Client: What is the target, and what are we starting from?

Consultant: It is a HicB family antitoxin, or possibly one domain of it, from a type II toxin-antitoxin system in unclassified Syntrophobacterales. Every structure here is computed, and each verdict on binding rests on those models rather than on measurement.

Client: These are the sequences, with the antibody numbered sequentially along each chain.

Target: MGQIYTALIRKSKLEYVAVCLELNITARGTDIADIETNLKNAIEVYLEDVKEHPETIVSPISTEELIEFLV

Starting antibody Fv: VH: QVQLLQGGAGLLKPSETLSLTCAVYGGSVSSSNWSWIRQPPGKGLEWIGEISRDEGTDYNPSLESRISISVDTSKNQVFLRVRFVTAADTAVYFCSGFIYSVASGGAISIWGQGTMVTVSS VL: DIVMTQSPLSLPVTPGEPASISCRSSQSNSEFNVIGLLVWYLQKPGQAPHLLIYLISIRASGVPGRFSGSGSGTDFTLKISRVEVEDVGVYYCMQSFIDHITFGQGTKLEIK

Where is the site?

Consultant: It spans a target strand from T6 to I9, with neighbouring Y5, K11 and Y16, and two helical patches. One carries I32, E36, L39, K40 and I43, and the other L66, I67 and L70. The light chain's CDR-L1 runs along the strand, while the heavy chain's CDR-H3 sits near the target's C-terminus.

Client: Take the starting design as the baseline, and suppose light L37->I is present. Is this a poorer binder?

Consultant: No, it is predicted to be about as good. In CDR-L1, leucine rests against target L8 and L70, while isoleucine keeps only L70. The position seems to tolerate a differently branched hydrocarbon. The baseline stays.

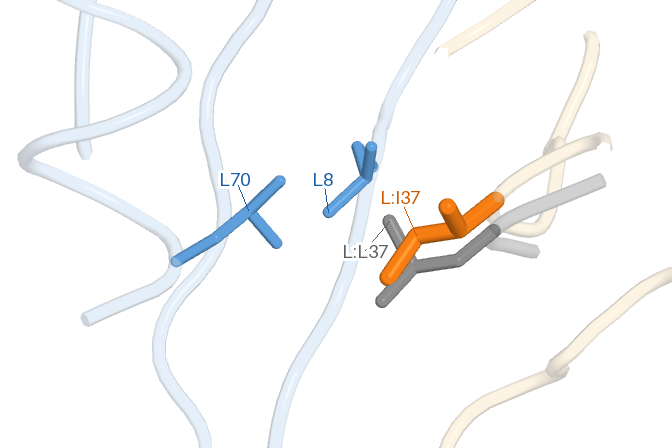
Light L37->I near target L8 and L70, with the old side chain gray, the new one orange and target residues blue. Only one of the repeated predictions is pictured each time, with dashes for its possible hydrogen bonds; only those that persist from model to model count as bonds in the text.

Client: Which way does affinity move with heavy R53->S and light I98->F together?

Consultant: In the prediction, it stays put. Heavy R53, in CDR-H2, only grazes target V71, and serine makes no lasting contact. In CDR-L3, phenylalanine meets the same target I9, Y16 and I32 as isoleucine, so that hydrophobic patch appears to accept either. Neither swap is kept.

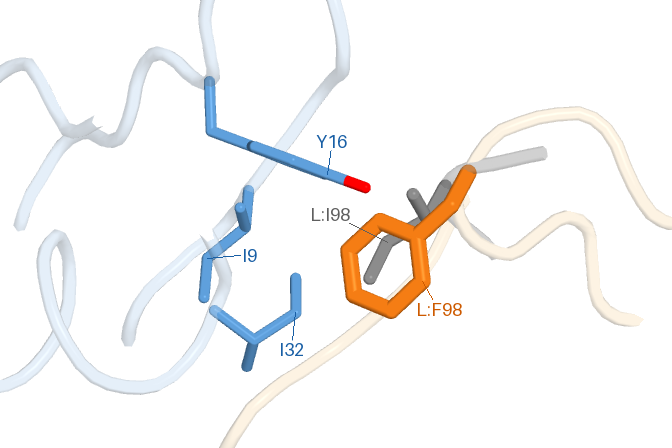
Light I98->F with target I9, Y16 and I32.

Client: Rank heavy Y100->I against the baseline. Which binds more strongly?

Consultant: The variant is predicted to be stronger. The CDR-H3 tyrosine lies against target L70 and V71, and isoleucine against L70 alone. Elsewhere, light I35 gains a backbone hydrogen bond with target I9, while heavy V102 and light L37 lose packing. A small shift that extends the strand pairing may explain the gain better than the side chain itself does. This becomes the baseline.

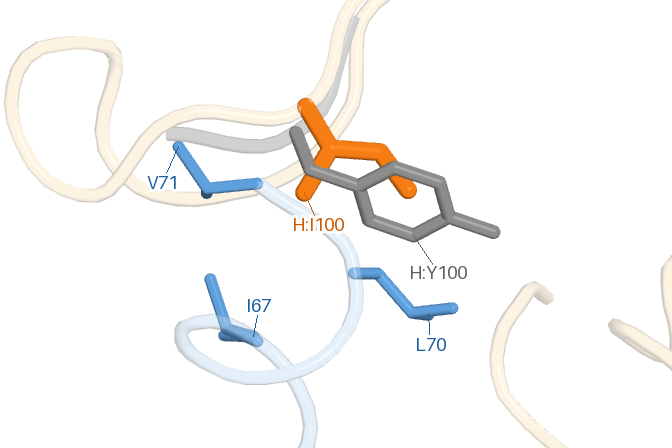
Heavy Y100->I beside target I67, L70 and V71.

Client: What do you predict for target engagement with light N33->A plus light I35->F?

Consultant: Probably far weaker engagement. In the baseline, light N33 pairs its backbone with target Y5 and A7 and touches T6. Light I35 pairs with target A7 and I9 and packs against T6 and L8. The variant cannot be placed reliably, so there are no new contacts to read. Disturbed strand pairing is plausible, but neither swap can be blamed individually. Both are dropped.

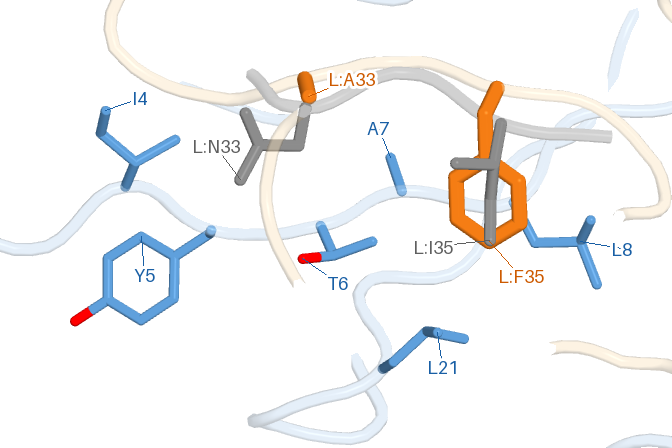
Light N33->A and I35->F along target I4 to L8, with L21 nearby.

Client: Could light G36->A boost binding?

Consultant: No, it likely reduces it. This CDR-L1 glycine just brushes target L8. Alanine brushes L8, I9 and L70 without settling against them, and light N33 loses its contact with target T6. The loop may need glycine's small size or backbone freedom here, so glycine stays.

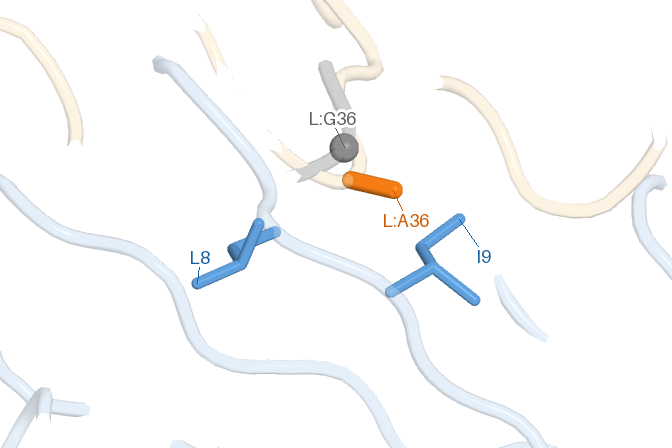
Light G36->A next to target L8 and I9.

Client: Suppose we have light E31->A. Does binding suffer?

Consultant: Yes, the model makes it a poorer binder. The CDR-L1 glutamate lies against target K40 and forms a salt bridge with it. Alanine is short and uncharged, and merely skims target I4 and E36. Losing the charge pair is the likely cost, and the baseline holds.

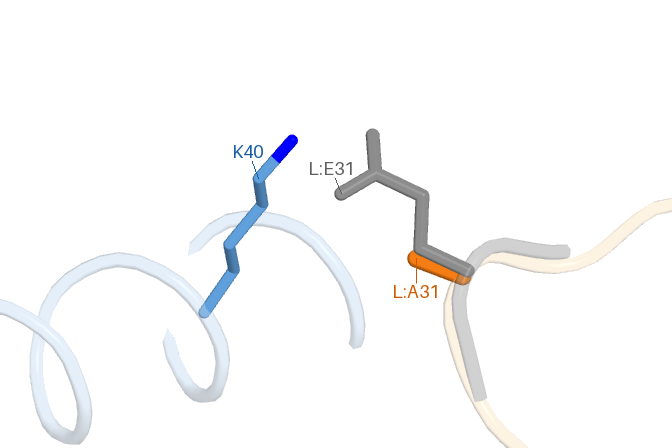
Light E31->A opposite target K40.

Client: Where does affinity go with light V34->F?

Consultant: Upward, by prediction. Valine, in the middle of CDR-L1, contacts target I9. Phenylalanine reaches target A7, I32, I35 and E36, apparently filling hydrophobic space between strand and helix. Light F32 gives up target A7, and heavy V102 picks up target V71. Light E31 gains a hydrogen bond to target E36 involving backbone, although their negative charges also come close. This is the new baseline.

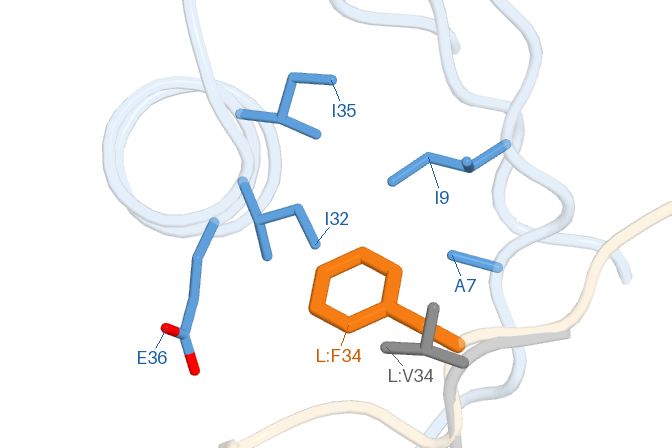
Light V34->F among target A7, I9, I32, I35 and E36.

Client: How does light F32->Y rank against that baseline?

Consultant: The baseline is predicted to bind far more strongly. Both rings sit among target Y5, E36, L39, K40 and I43, and tyrosine adds a hydrogen bond to the K40 backbone. But light S30 and E31 lose their hydrogen bonds to target E36, and light E31 stops packing on K40. Accommodating the hydroxyl in this largely hydrophobic pocket probably displaces the neighbouring loop residues. Phenylalanine stays.

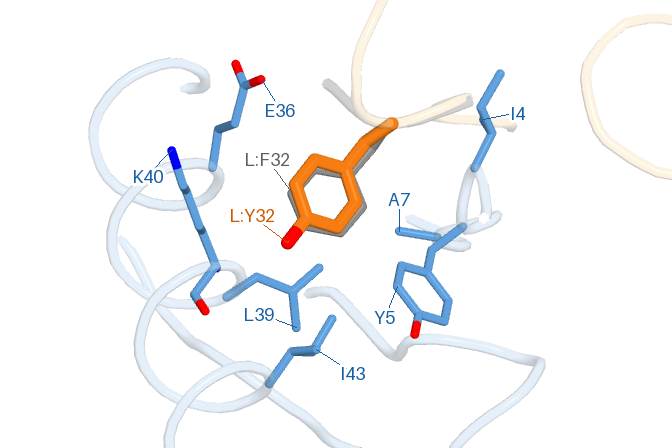
Light F32->Y with target Y5, E36, L39, K40 and I43 around it.

Client: What consequence do you expect from light F34->A?

Consultant: Much weaker engagement is expected. The ring's packing against target A7, I32, I35 and E36 shrinks to faint contact with A7 and I9. Light F32 regains target A7, but light E31 loses its hydrogen bond to target E36. With phenylalanine ahead of both valine and alanine, filling this space seems to matter. The swap is discarded.

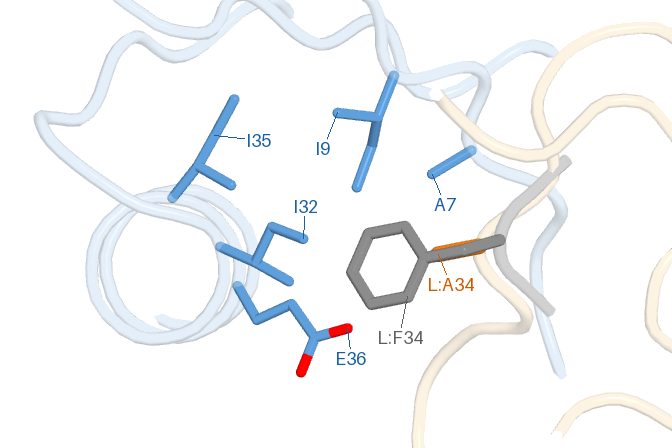
Light F34->A facing target A7, I9, I32, I35 and E36.

Client: Might light S30->N strengthen binding?

Consultant: No, it likely weakens it. This CDR-L1 serine hydrogen-bonds to target E36, which asparagine hardly reaches. An amide can donate hydrogen bonds too, but its length and geometry presumably fit less well here. Serine is retained.

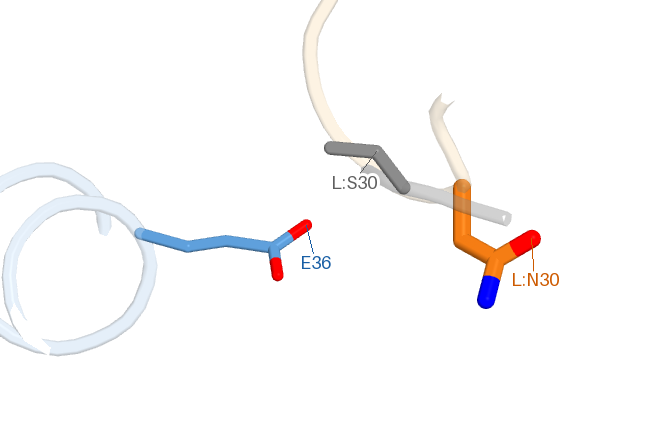
Light S30->N beside target E36.

Client: Suppose light F97->L is introduced. Is the binder worse off?

Consultant: Yes, it is predicted to be poorer. The CDR-L3 phenylalanine covers target I9 and I32, whereas leucine only glances off I9. Light F32 picks up target A7, evidently without making up the difference. Leucine is hydrophobic but seems too small to span this patch, so the baseline stands.

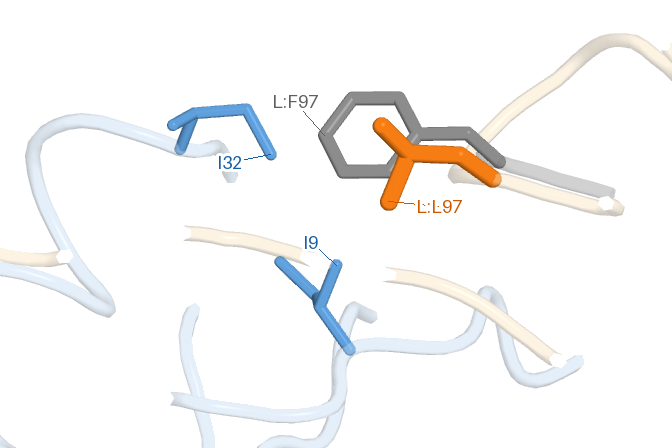
Light F97->L near target I9 and I32.

Client: In which direction does light E31->W move affinity?

Consultant: Downward, in the model. Tryptophan packs against target Y5 and K40, makes a backbone hydrogen bond with Y5, and removes the like-charge pairing with E36. However, the salt bridge to K40 goes, as do the hydrogen bonds from light positions 30 and 31 to target E36. As with alanine, the inference is that glutamate's charge is valuable. We keep it.

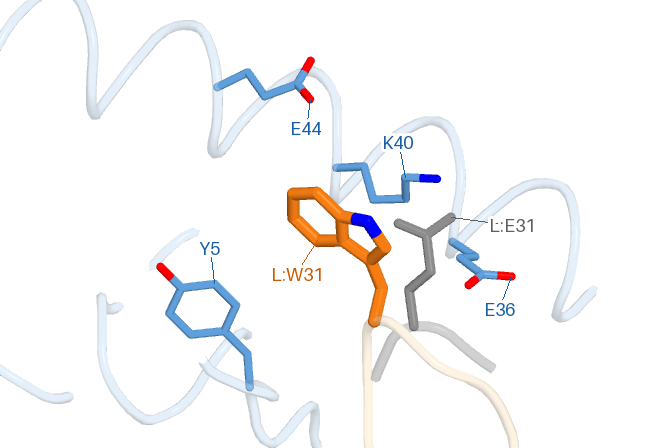
Light E31->W with target Y5, E36, K40 and E44.

Client: Which binds more strongly, the baseline or a design with light N33->H and light L37->V?

Consultant: The variant appears stronger in the prediction. Histidine preserves asparagine's backbone pairing with target Y5 and A7 and its contact with T6, and its ring also reaches I4. Valine settles against target L70, where this baseline's leucine only brushes L8 and L70. Either swap or both could be responsible, and the pair goes into the new baseline.

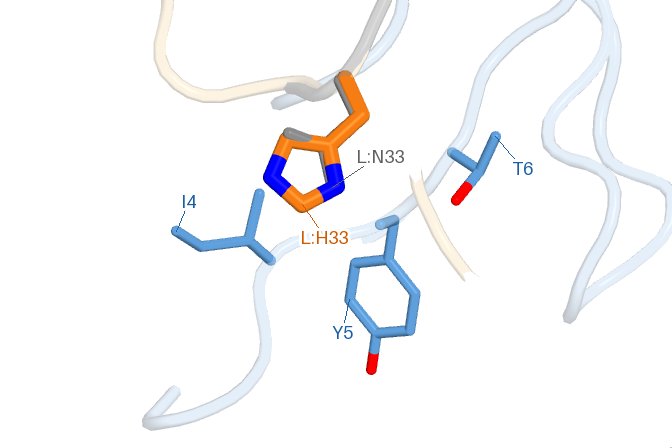
Light N33->H alongside target I4, Y5 and T6.

Client: Predict the effect of light S30->G with light I98->G.

Consultant: Probably weaker engagement. Glycine at light 30 cannot make serine's hydrogen bond to target E36. At light 98, isoleucine's packing on target I9, Y16 and I32 gives way to marginal contact with I9, K11 and Y16. Light H33 also loses target T6. Lost contacts and looser loops could both contribute, and the swaps cannot be separated. Neither is carried forward.

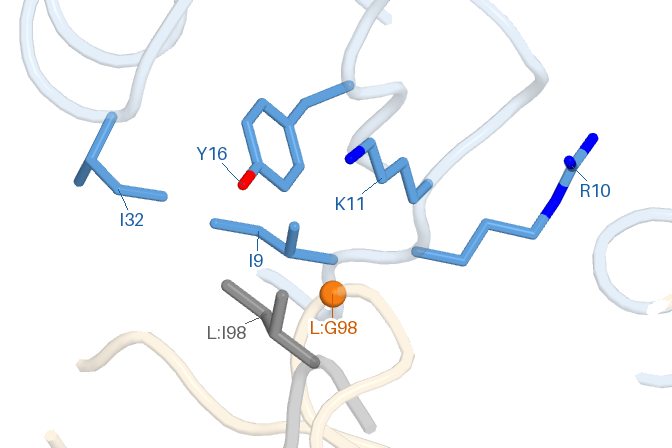
Light I98->G near target I9, K11, Y16 and I32.

Client: Could heavy I100->Y together with light N29->R boost binding?

Consultant: No, binding likely stays level. Tyrosine adds target I67 to isoleucine's contact with L70. Light N29, in CDR-L1, has no consistent contact, whereas arginine lies against target I32 and forms a salt bridge with E36. Meanwhile, light S30 loses its hydrogen bond to E36, so the target glutamate may simply be trading partners. The baseline is unchanged.

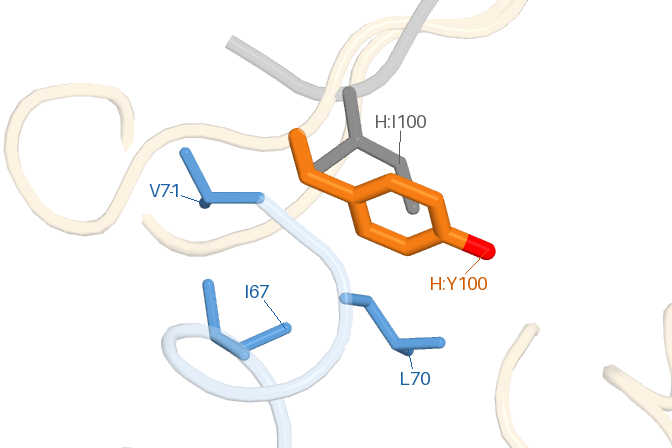
Heavy I100->Y with target I67, L70 and V71.

Client: Suppose heavy I100->Y is present alone. Is that a poorer binder?

Consultant: No, it is modelled as about equally good. Both side chains rest on target L70, and heavy V102 gains contact with target E68. This suggests that light N29->R adds little in the paired design. Isoleucine's earlier advantage does not show in this background, and the contacts do not clearly say why. Isoleucine stays.

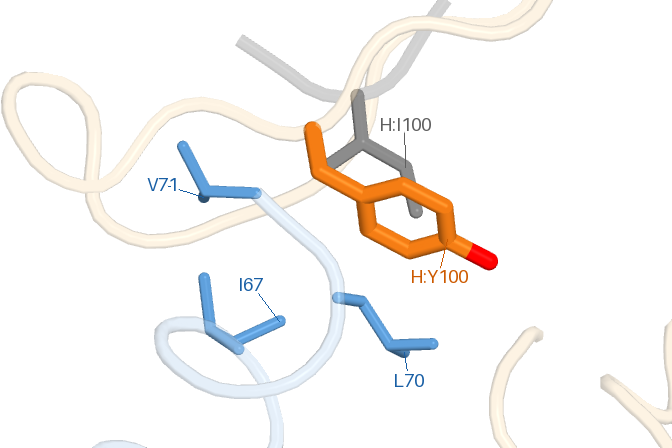
Heavy I100->Y on its own, near target I67, L70 and V71.

Client: Which design is best overall?

Consultant: The one carrying heavy Y100->I with light N33->H, V34->F and L37->V. It is predicted to bind far better than the start, with moderate confidence in the modelled interface.

Final design: VH: QVQLLQGGAGLLKPSETLSLTCAVYGGSVSSSNWSWIRQPPGKGLEWIGEISRDEGTDYNPSLESRISISVDTSKNQVFLRVRFVTAADTAVYFCSGFIISVASGGAISIWGQGTMVTVSS VL: DIVMTQSPLSLPVTPGEPASISCRSSQSNSEFHFIGVLVWYLQKPGQAPHLLIYLISIRASGVPGRFSGSGSGTDFTLKISRVEVEDVGVYYCMQSFIDHITFGQGTKLEIK

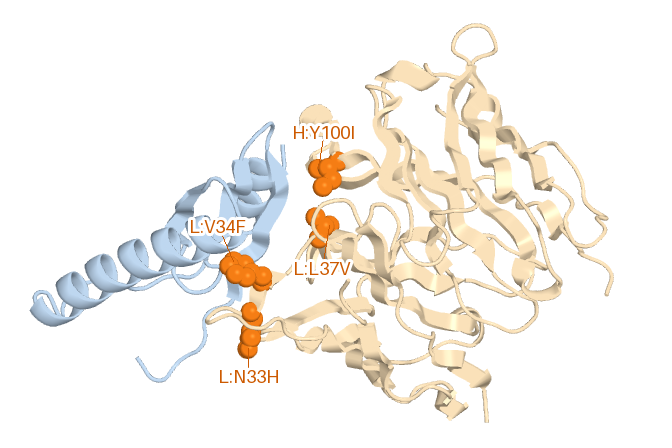
The whole final complex, with the target pale blue, the binder pale orange and side chains that differ from the start as orange spheres.

Client: So what does this target want from a binder?

Consultant: The predictions favor a CDR-L1 whose backbone pairs with target Y5, A7 and I9 through light H33 and I35, followed by glycine at light 36. They favor phenylalanine at light 32, against target L39 and I43, and at light 34, between the strand and target I32. On the polar side, they prefer serine at light 30 for target E36 and glutamate at light 31 for target K40.

Around target I9, Y16 and I32, they favor phenylalanine at light 97 and a substantial hydrophobic side chain at light 98. Target L70 is covered by light V37, light L55 and heavy I100, with some latitude at light 37 and heavy 100.

They argue against a hydroxyl on the light 32 ring, smaller side chains at light 34 or 97, even a methyl at light 36, and giving up the salt bridge to target K40. A new hydrogen bond or salt bridge is not expected to help when it displaces existing ones.